Q: The target here is a calcium-binding protein, possibly a single domain of one, and the binder is a 93-residue minibinder.
Target sequence: MVEEAIVDCYNESEQVTGLYTMIEDNLAVPFETTVLGVPVTVVRVQLTLRDEIVAVCRRAGTRQTVPLLDLPLPSPPPAGSEWIAAYHHWRRGG
Starting binder sequence: MSELERNIAIMKIHLKILKKHMSTKRQRNIYIRAKKVYDFYMARKNGNTENVPEEEISEEELLEFAKEALRELREGLADVAEDIRRGRHHHHQ

The two are predicted to dock like this:
């Protein structure tokens, strides 16, 4: 999975972009989860200028971003969440 | 026109061409990486940050992101031009 996401990538920025596109293409949104005890709806992912993948969350008209690596997943997880797991694995170095 | 504005204007043209002709994962990733810089600039300029992450980015840093994005776009367009020369099929959207 990680290998598929980073094919033809030469540096970490390109690798994160590859992981981002797999997540964007495959992660079923919207889905609900709980962040610090607050229910939120994850509506999409974004890639920051500093090459971090963030979840865009909404609650009652308020928008916030949460680093995707810090986002709790519901049970059962949304379809495509295996690509979030791939991103975790990539971050650990391997 | 500032150096940043000039780089962004050139990026806009290159992004349009790349979007029309890109066909590989690498070309798409170049587009995404450059587009995020363009979108951030436009959101800051227009005061509408709904579709971009909030980031503390100085104008000097944004110029450097724009310069790097433009270098990548030129590589992406060169790659596209080589694909066309070799007769590859292009099917976008």
């Amino acid at each position: 999975m990680v290998e598929e996401a980073i094919v033809d990538c030469y540096n970490e920025s390109e690798q994160v972009t590859g992981l981002y596109t797999m997540i964007e293409d495959n992660l079923a949104v919207p889905f609900e989860t709980t962040v610090l005890g607050v229910p939120v709806t994850v509506v999409r992912v974004q890639l920051t200028l500093r090459d971090e993948i963030v979840a865009v969350c909404r609650r009652a008209g308020t928008r916030q971003t949460v680093p995707l690596l810090d986002l709790p997943l519901p049970s059962p997880p949304p379809a495509g969440s295996e690509w979030i797991a791939a991103y975790h694995h990539w971050r650990r170095g391997g | 026109m500032s150096e940043l504005e000039r780089n962004i204007a050139i990026m806009k043209i290159h992004l349009k061409i790349l979007k029309k002709h890109m066909s590989t994962k690498r070309q798409r990733n170049i587009y995404i990486r450059a587009k995020k810089v363009y979108d951030f600039y436009m959101a800051r300029k227009n005061g509408n940050t709904e579709n971009v992450p909030e980031e503390e980015i100085s104008e000097e840093e944004l110029l450097e992101f724009a310069k790097e994005a433009l270098r990548e776009l030129r590589e992406g367009l060169a790659d596209v031009a080589e694909d066309i020369r070799r007769g590859r099929h292009h099917h976008h959207q």
How does the starting design sit, and what kind of evidence is this?

A: In the model, the binder's helix 2 lies along target helices that carry E14, T17, T21, E24 and D25. Further along the same helix, K36, V37 and F40 reach the target's L49. The binder's loop from E50 to I57 runs beside target strand residues such as R44, Q46 and R63, and helix 3 adds E61, near the target's R50, and F65, against its L49. Structures and outcomes alike are computed, not measured in a laboratory. Each variant is compared with the parent, the best design so far.

Q: The first variant carries R28→Q, in the middle of helix 2. What happens when this positive side chain becomes a neutral one?

A: The modelled interaction stays about the same, so the parent is kept. In the parent, R28 touches the target's T21 and forms salt bridges with its E24 and D25. Q28 has no lasting contact with the target. Meanwhile the binder's R26 picks up a salt bridge with the target's E14, and K25 loses a hydrogen bond to the backbone of E4. The likely lesson is that the charge at position 28 is useful but not essential.

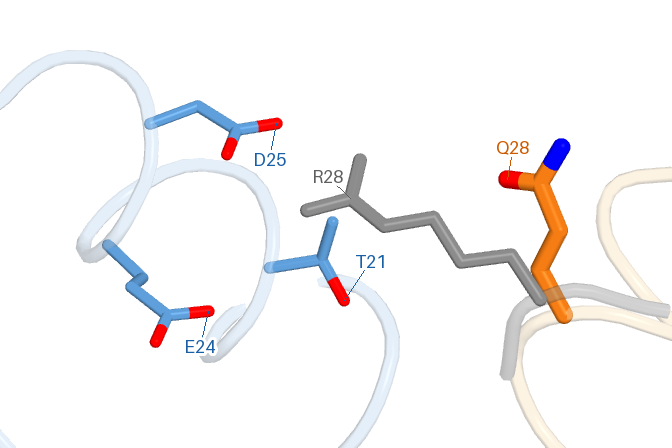
Close-up of R28→Q with the target's T21, E24 and D25; the old side chain is gray, the new one orange and the target's residues blue. Dashes in these pictures mark polar contacts in a single prediction; some don't hold up in repeat predictions, and the text doesn't count them.

Q: Next, two mutations together: R28→H in helix 2, and I57→L in the loop before helix 3. How does this pair do?

A: It is predicted to weaken binding, and the parent stays. H28 only grazes the target's T21 and makes neither of the arginine's salt bridges, while L57 still rests against L49, as I57 did. The binder's I32 also loses its contact with T21. R28→Q gave up the same salt bridges at little cost, so their loss alone doesn't account for this result, and the pair doesn't show which mutation is responsible.

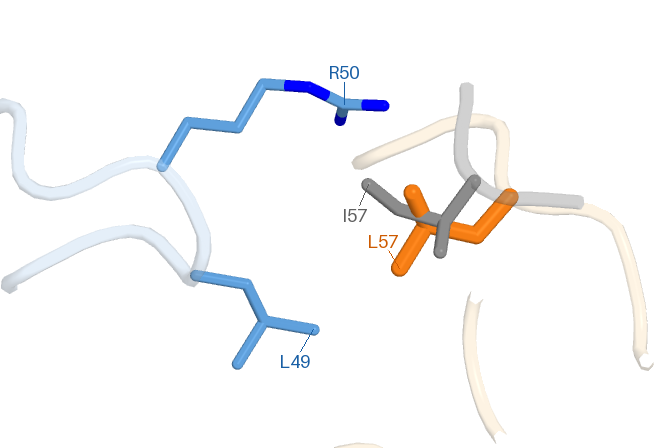
Close-up of I57→L with the target's L49 and R50.

Q: Now a single loop mutation, N51→D, which swaps a neutral side chain for a negative one of similar size. What does it do?

A: The modelled interaction gets stronger, and this variant becomes the new parent. The listed contact, however, is unchanged: before and after, the backbone of binder residue 51 hydrogen-bonds to the target's Q46. The contacts therefore don't explain the gain.

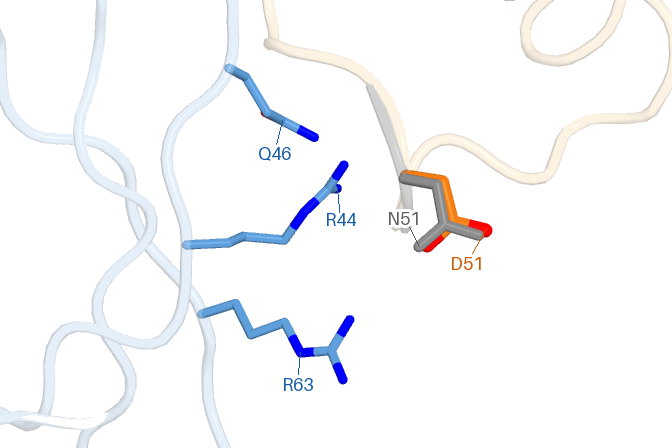
Close-up of N51→D with the target's R44, Q46 and R63.

Q: The next variant joins K36→L in helix 2 with F65→I in helix 3. Both new side chains are hydrophobic. What is the result?

A: A large predicted loss, so the parent stays. K36 lies along the target's L47, T48 and L49, hydrogen-bonds to the backbone of T48 and forms a salt bridge with the target's D51. L36 keeps the hydrophobic contact but loses both polar ones. At the other site, F65 is firmly against L49, while the smaller I65 hardly reaches it. Both changes plausibly hurt, one through lost charge and the other through lost bulk, but the pair can't divide the blame.

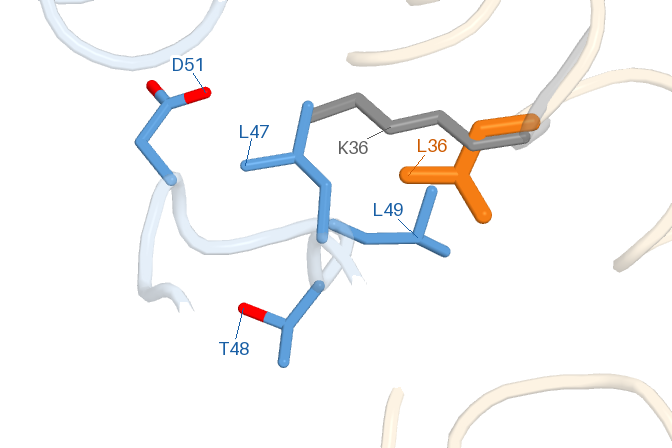
Close-up of K36→L with the target's L47, T48, L49 and D51.

Q: P53→A trims a loop proline to a small alanine. Does the loop suffer?

A: Not noticeably. The variant comes out about level with the parent, which is retained. P53 touches the target's Q46 and T48; A53 gives up those contacts, but its backbone hydrogen-bonds to Q46. The binder's I57 also reaches the target's R50. One kind of contact probably offsets the other.

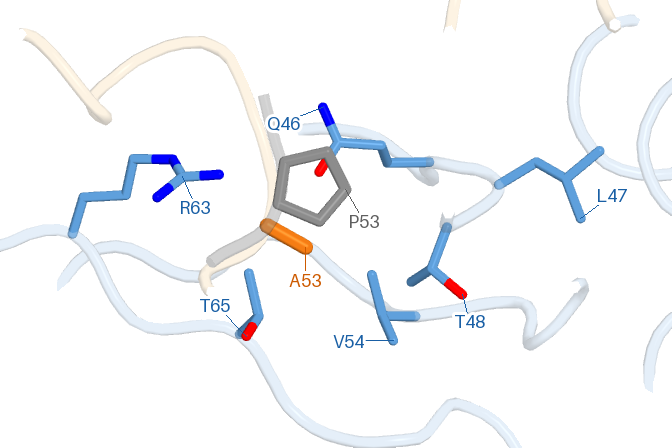
Close-up of P53→A with the target's Q46, L47, T48, V54, R63 and T65.

Q: K25→R, near the start of helix 2, keeps the positive charge on a larger side chain. Does that help?

A: There is no clear change, and the parent stays. K25 hydrogen-bonds to the backbone of the target's E4 and A5. R25 keeps the bond to A5, loses the one to E4, and adds hydrogen bonds to the backbone of G18 and to T21, along with contacts to A5 and M22. Against that, the binder's I32 loses its contact with T17. More contacts at one residue don't guarantee a better predicted interface.

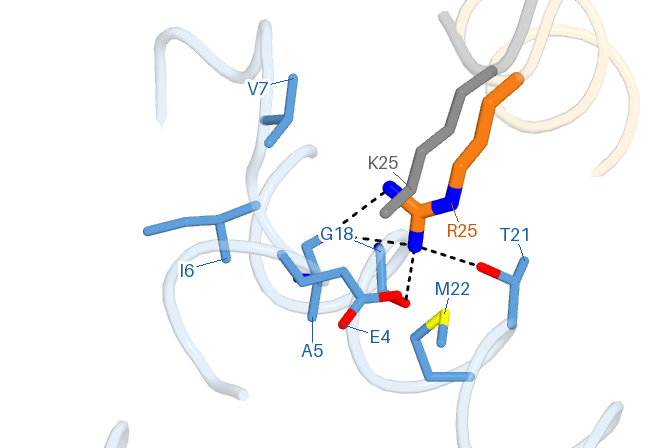
Close-up of K25→R with the target's E4, A5, I6, V7, G18, T21 and M22.

Q: Position 25 changes again, this time to a hydrophobic residue, together with a bulky aromatic in the loop: K25→I and I57→W. What follows?

A: The modelled interaction gets much weaker, and the parent is kept. I25 has no lasting contact with the target, and its side chain can't make the lysine's hydrogen bonds. W57 touches both L49 and R50, but two of the binder's other links to R50 vanish: the hydrogen bond from E55 to its backbone and the salt bridge from E61. Tryptophan's size may disturb its neighbors, though the two mutations were not separated.

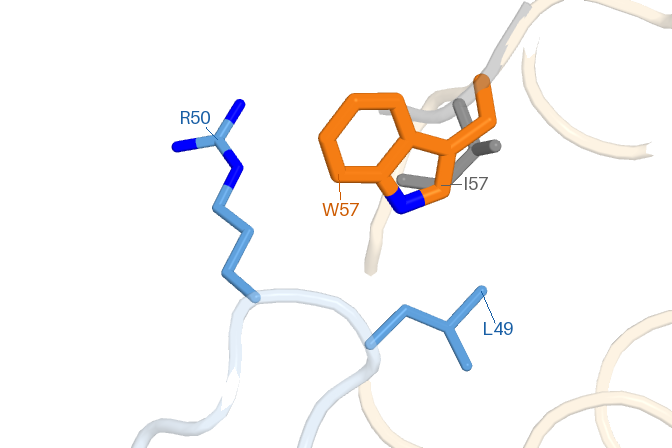
Close-up of I57→W with the target's L49 and R50.

Q: The next variant pairs N29→I in helix 2 with the P53→A mutation seen earlier. Polar gives way to hydrophobic at position 29. How does it fare?

A: It is predicted to strengthen binding and becomes the new parent. N29 touches the target's T17 and hydrogen-bonds to T21; I29 drops that bond but lies against E14 and T17. Nearby, K25 gains a hydrogen bond to the backbone of V7, while R26 gains one to the backbone of D8 and touches Y10. P53→A alone left this same parent about level, which points to N29→I as important, perhaps through its hydrophobic contact. N29→I was never tried alone, so a joint effect remains possible.

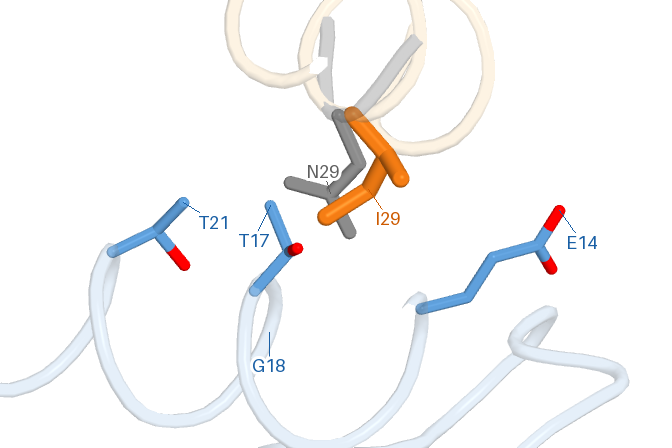
Close-up of N29→I with the target's E14, T17, G18 and T21.

Q: Back to loop position 51, with D51→G. What if the side chain is removed altogether?

A: The prediction hardly moves, so the parent stays. D51's backbone hydrogen-bonds to the target's Q46, whereas G51's backbone bonds to R44 instead. The aspartate side chain makes no listed contact in the parent, which may be why losing it costs so little.

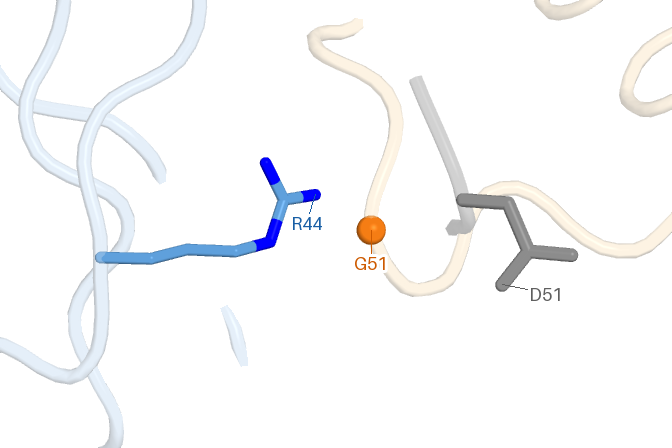
Close-up of D51→G with the target's R44.

Q: E55→V, also in the loop, replaces a charged side chain with a hydrophobic one. Is the glutamate needed?

A: Apparently not: the variant ranks about equal to the parent, which is kept. E55 touches the target's T48 and L49 and hydrogen-bonds to the backbone of L49 and R50. V55 retains only the T48 contact. That remaining contact may be enough here, and the lost hydrogen bonds seem to matter less than their number suggests.

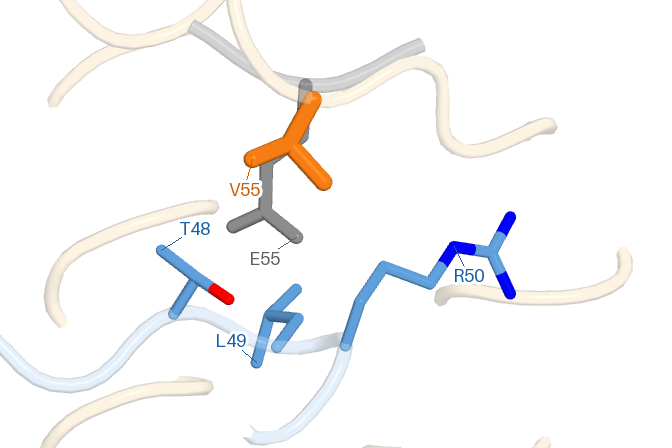
Close-up of E55→V with the target's T48, L49 and R50.

Q: Now R26→Q in helix 2 comes with E55→P in the loop. What does this pair do?

A: It brings a predicted loss, and the parent stays. R26 hydrogen-bonds to the backbone of D8, touches Y10 and forms a salt bridge with E14; neutral Q26 only skims D8 and E14. P55 makes no lasting contact. E54 gains contact with T48 and D51 a salt bridge with the target's R63, but several backbone hydrogen bonds from the binder's loop disappear. Losing the positive charge beside E14 is a plausible cost, yet the proline may be as much to blame.

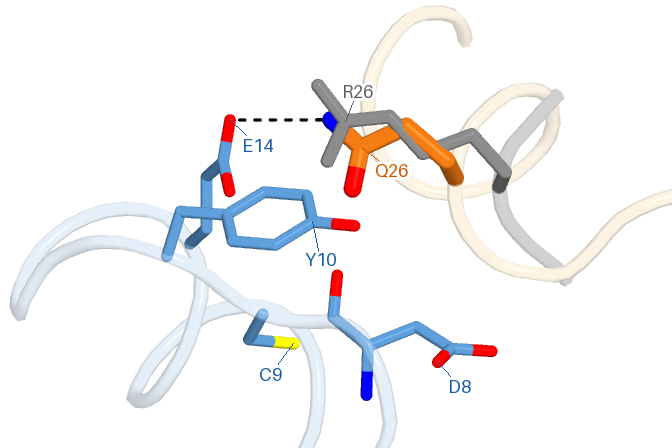
Close-up of R26→Q with the target's D8, C9, Y10 and E14.

Q: E50→D keeps the negative charge but shortens the loop side chain. Does length matter?

A: Little, by this prediction: the variant is about level, and the parent remains. The backbone of E50 hydrogen-bonds to the target's R63, while D50 merely comes near it. This one contact seems dispensable.

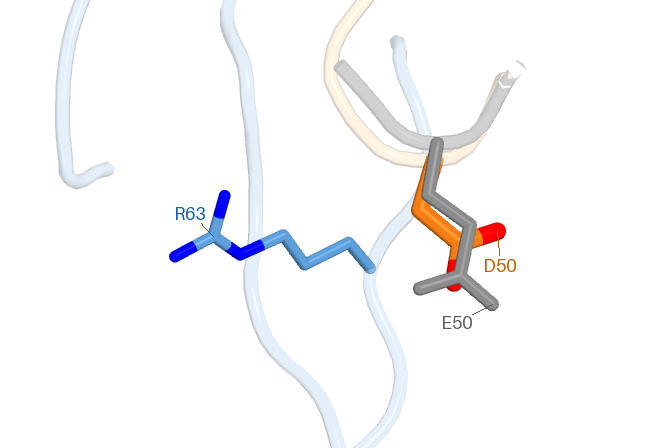
Close-up of E50→D with the target's R63.

Q: Another pair: R33→E reverses a charge in helix 2, and E55→T puts a small polar residue in the loop. What is the outcome?

A: The modelled interaction gets weaker, so the parent stays. R33 hydrogen-bonds to the target's S13 and touches E14 and T17. E33 still bonds to S13, and to T17 as well, but now sits close to E14, which has the same charge. T55 makes no lasting contact, and three backbone hydrogen bonds from the binder's loop are lost. Repulsion at E14 probably contributes, though its share can't be isolated.

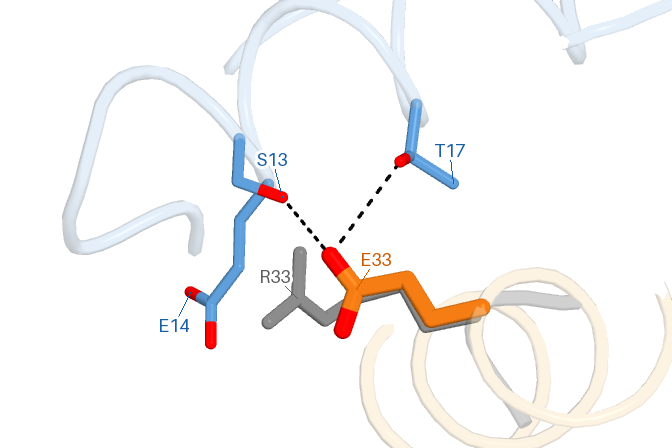
Close-up of R33→E with the target's S13, E14 and T17.

Q: Position 51 returns with D51→Y, a large aromatic side chain that can also hydrogen-bond. How does that compare?

A: It gives a predicted gain, and this variant is the new parent. D51 offers only a backbone hydrogen bond to the target's Q46. Y51's side chain lies against Q46 and hydrogen-bonds to the backbone of L47. Next to it, V52 gains a backbone hydrogen bond to Q46 and contacts with R63 and T65, while A53 loses its bond to Q46. The tyrosine's size and mixed character probably let it use a surface that the smaller residues leave untouched.

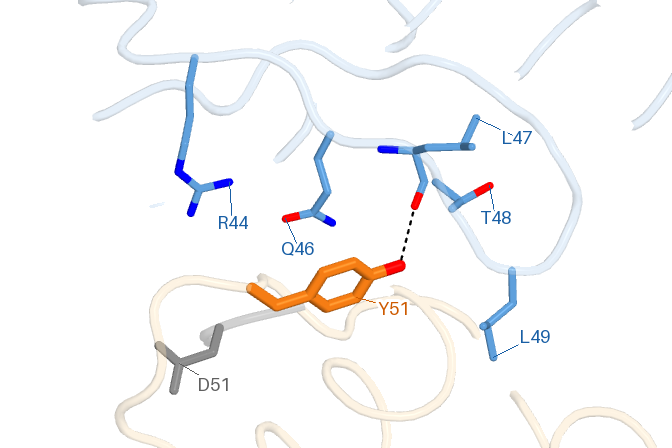
Close-up of D51→Y with the target's R44, Q46, L47, T48 and L49.

Q: What about its neighbor, V52→T, which is similar in size but more polar?

A: It is predicted to weaken binding, and the parent is retained. V52 touches the target's R63 and T65, and its backbone hydrogen-bonds to Q46. T52 holds none of these. The harm spreads as well: E50 loses its backbone bond to R44, and Y51 its bond to the backbone of L47. The added polarity probably suits this spot less well than valine's hydrophobic surface.

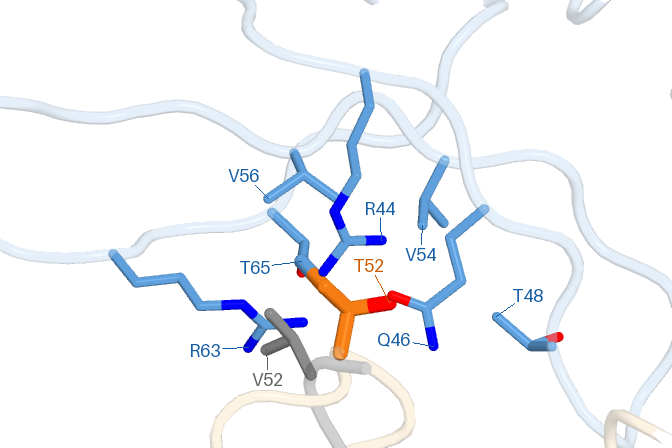
Close-up of V52→T with the target's R44, Q46, T48, V54, V56, R63 and T65.

Q: I57→L now appears with E61→S, which removes a negative charge from helix 3. Does this pair change much?

A: No, it ranks about the same, and the parent stays. I57 rests on the target's L49, while L57 only brushes L49 and R50. E61's salt bridge with R50 is gone, since S61 is uncharged and makes no lasting contact. I29 gains a contact with the target's C9. Together, these losses appear tolerable.

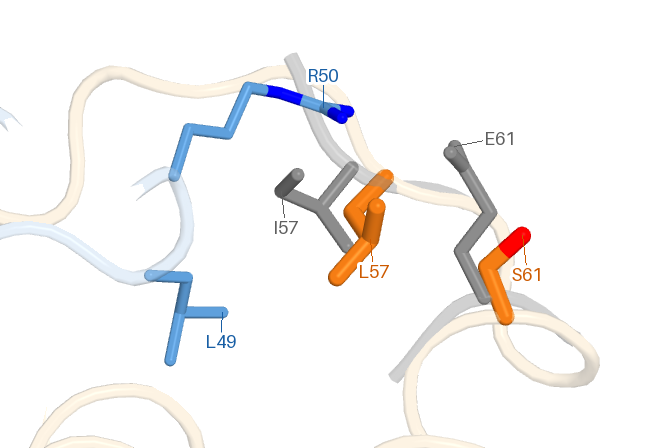
Close-up of I57→L and E61→S with the target's L49 and R50.

Q: And F65→L, in helix 3, which replaces an aromatic ring with a smaller hydrophobic side chain?

A: The prediction is again about level, so the parent is kept. L65 still rests against the target's L49, as F65 does, although the binder's K36 loses its contact with T48. Hydrophobic contact with L49 seems to matter more here than aromaticity.

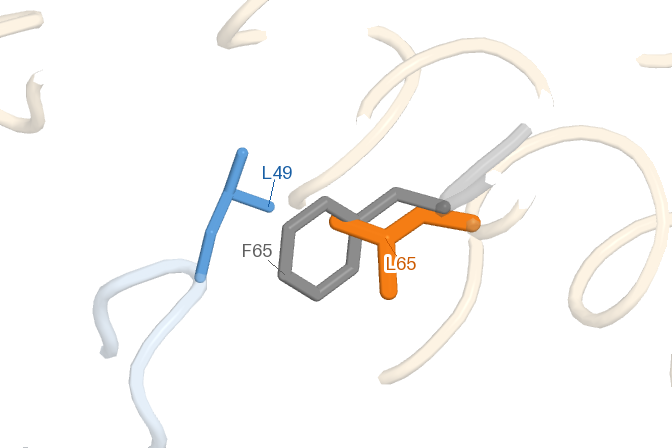
Close-up of F65→L with the target's L49.

Q: Which design is the overall best, then?

A: It is the parent that carries N29→I, N51→Y (reached by way of D51) and P53→A. Its modelled interaction is far stronger than the starting design's, and its predicted interface is confident.
Final binder sequence: MSELERNIAIMKIHLKILKKHMSTKRQRIIYIRAKKVYDFYMARKNGNTEYVAEEEISEEELLEFAKEALRELREGLADVAEDIRRGRHHHHQ

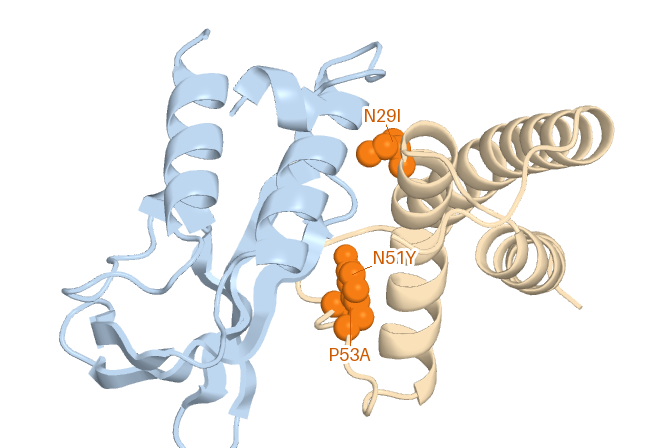
The whole final complex, with the target in pale blue, the binder in pale orange, and the side chains that differ from the start as orange spheres.

Q: What does this target want from a binder?

A: The predictions favor a helix that matches the target's acidic helical face, with hydrophobic contact where it can reach. At position 29, isoleucine against E14 and T17 looks better than asparagine, although its gain came alongside P53→A. Positive side chains suit positions 25, 26 and 33. Arginine works about as well as lysine at 25, while isoleucine at 25, glutamine at 26 and glutamate at 33 all appeared in weaker pairs. Position 28 tolerates glutamine; histidine there remains in doubt.

Around L49, the predictions favor keeping lysine at 36, for its mix of hydrophobic and polar contacts, and phenylalanine or leucine at 65. The pair that changed both to leucine and isoleucine fared far worse, with the blame unresolved. I32, V37 and F40 also touch the target but were never varied.

In the loop, tyrosine at 51 and valine at 52 are the clearest preferences, each backed by a single mutation. Positions 50, 53 and 55 are more forgiving: aspartate, alanine and valine, respectively, are about neutral there. Proline or threonine at 55 is riskier, having appeared only in weaker pairs. At 57, leucine has mixed results and tryptophan came with a large loss, both only in pairs, so isoleucine is the safer choice.

What to avoid, then, is negative charge facing E14, polar replacements at 52, and giving up several anchors at once. Counting contacts is not enough either: some losses cost little, and one gain came with no visible change in contacts.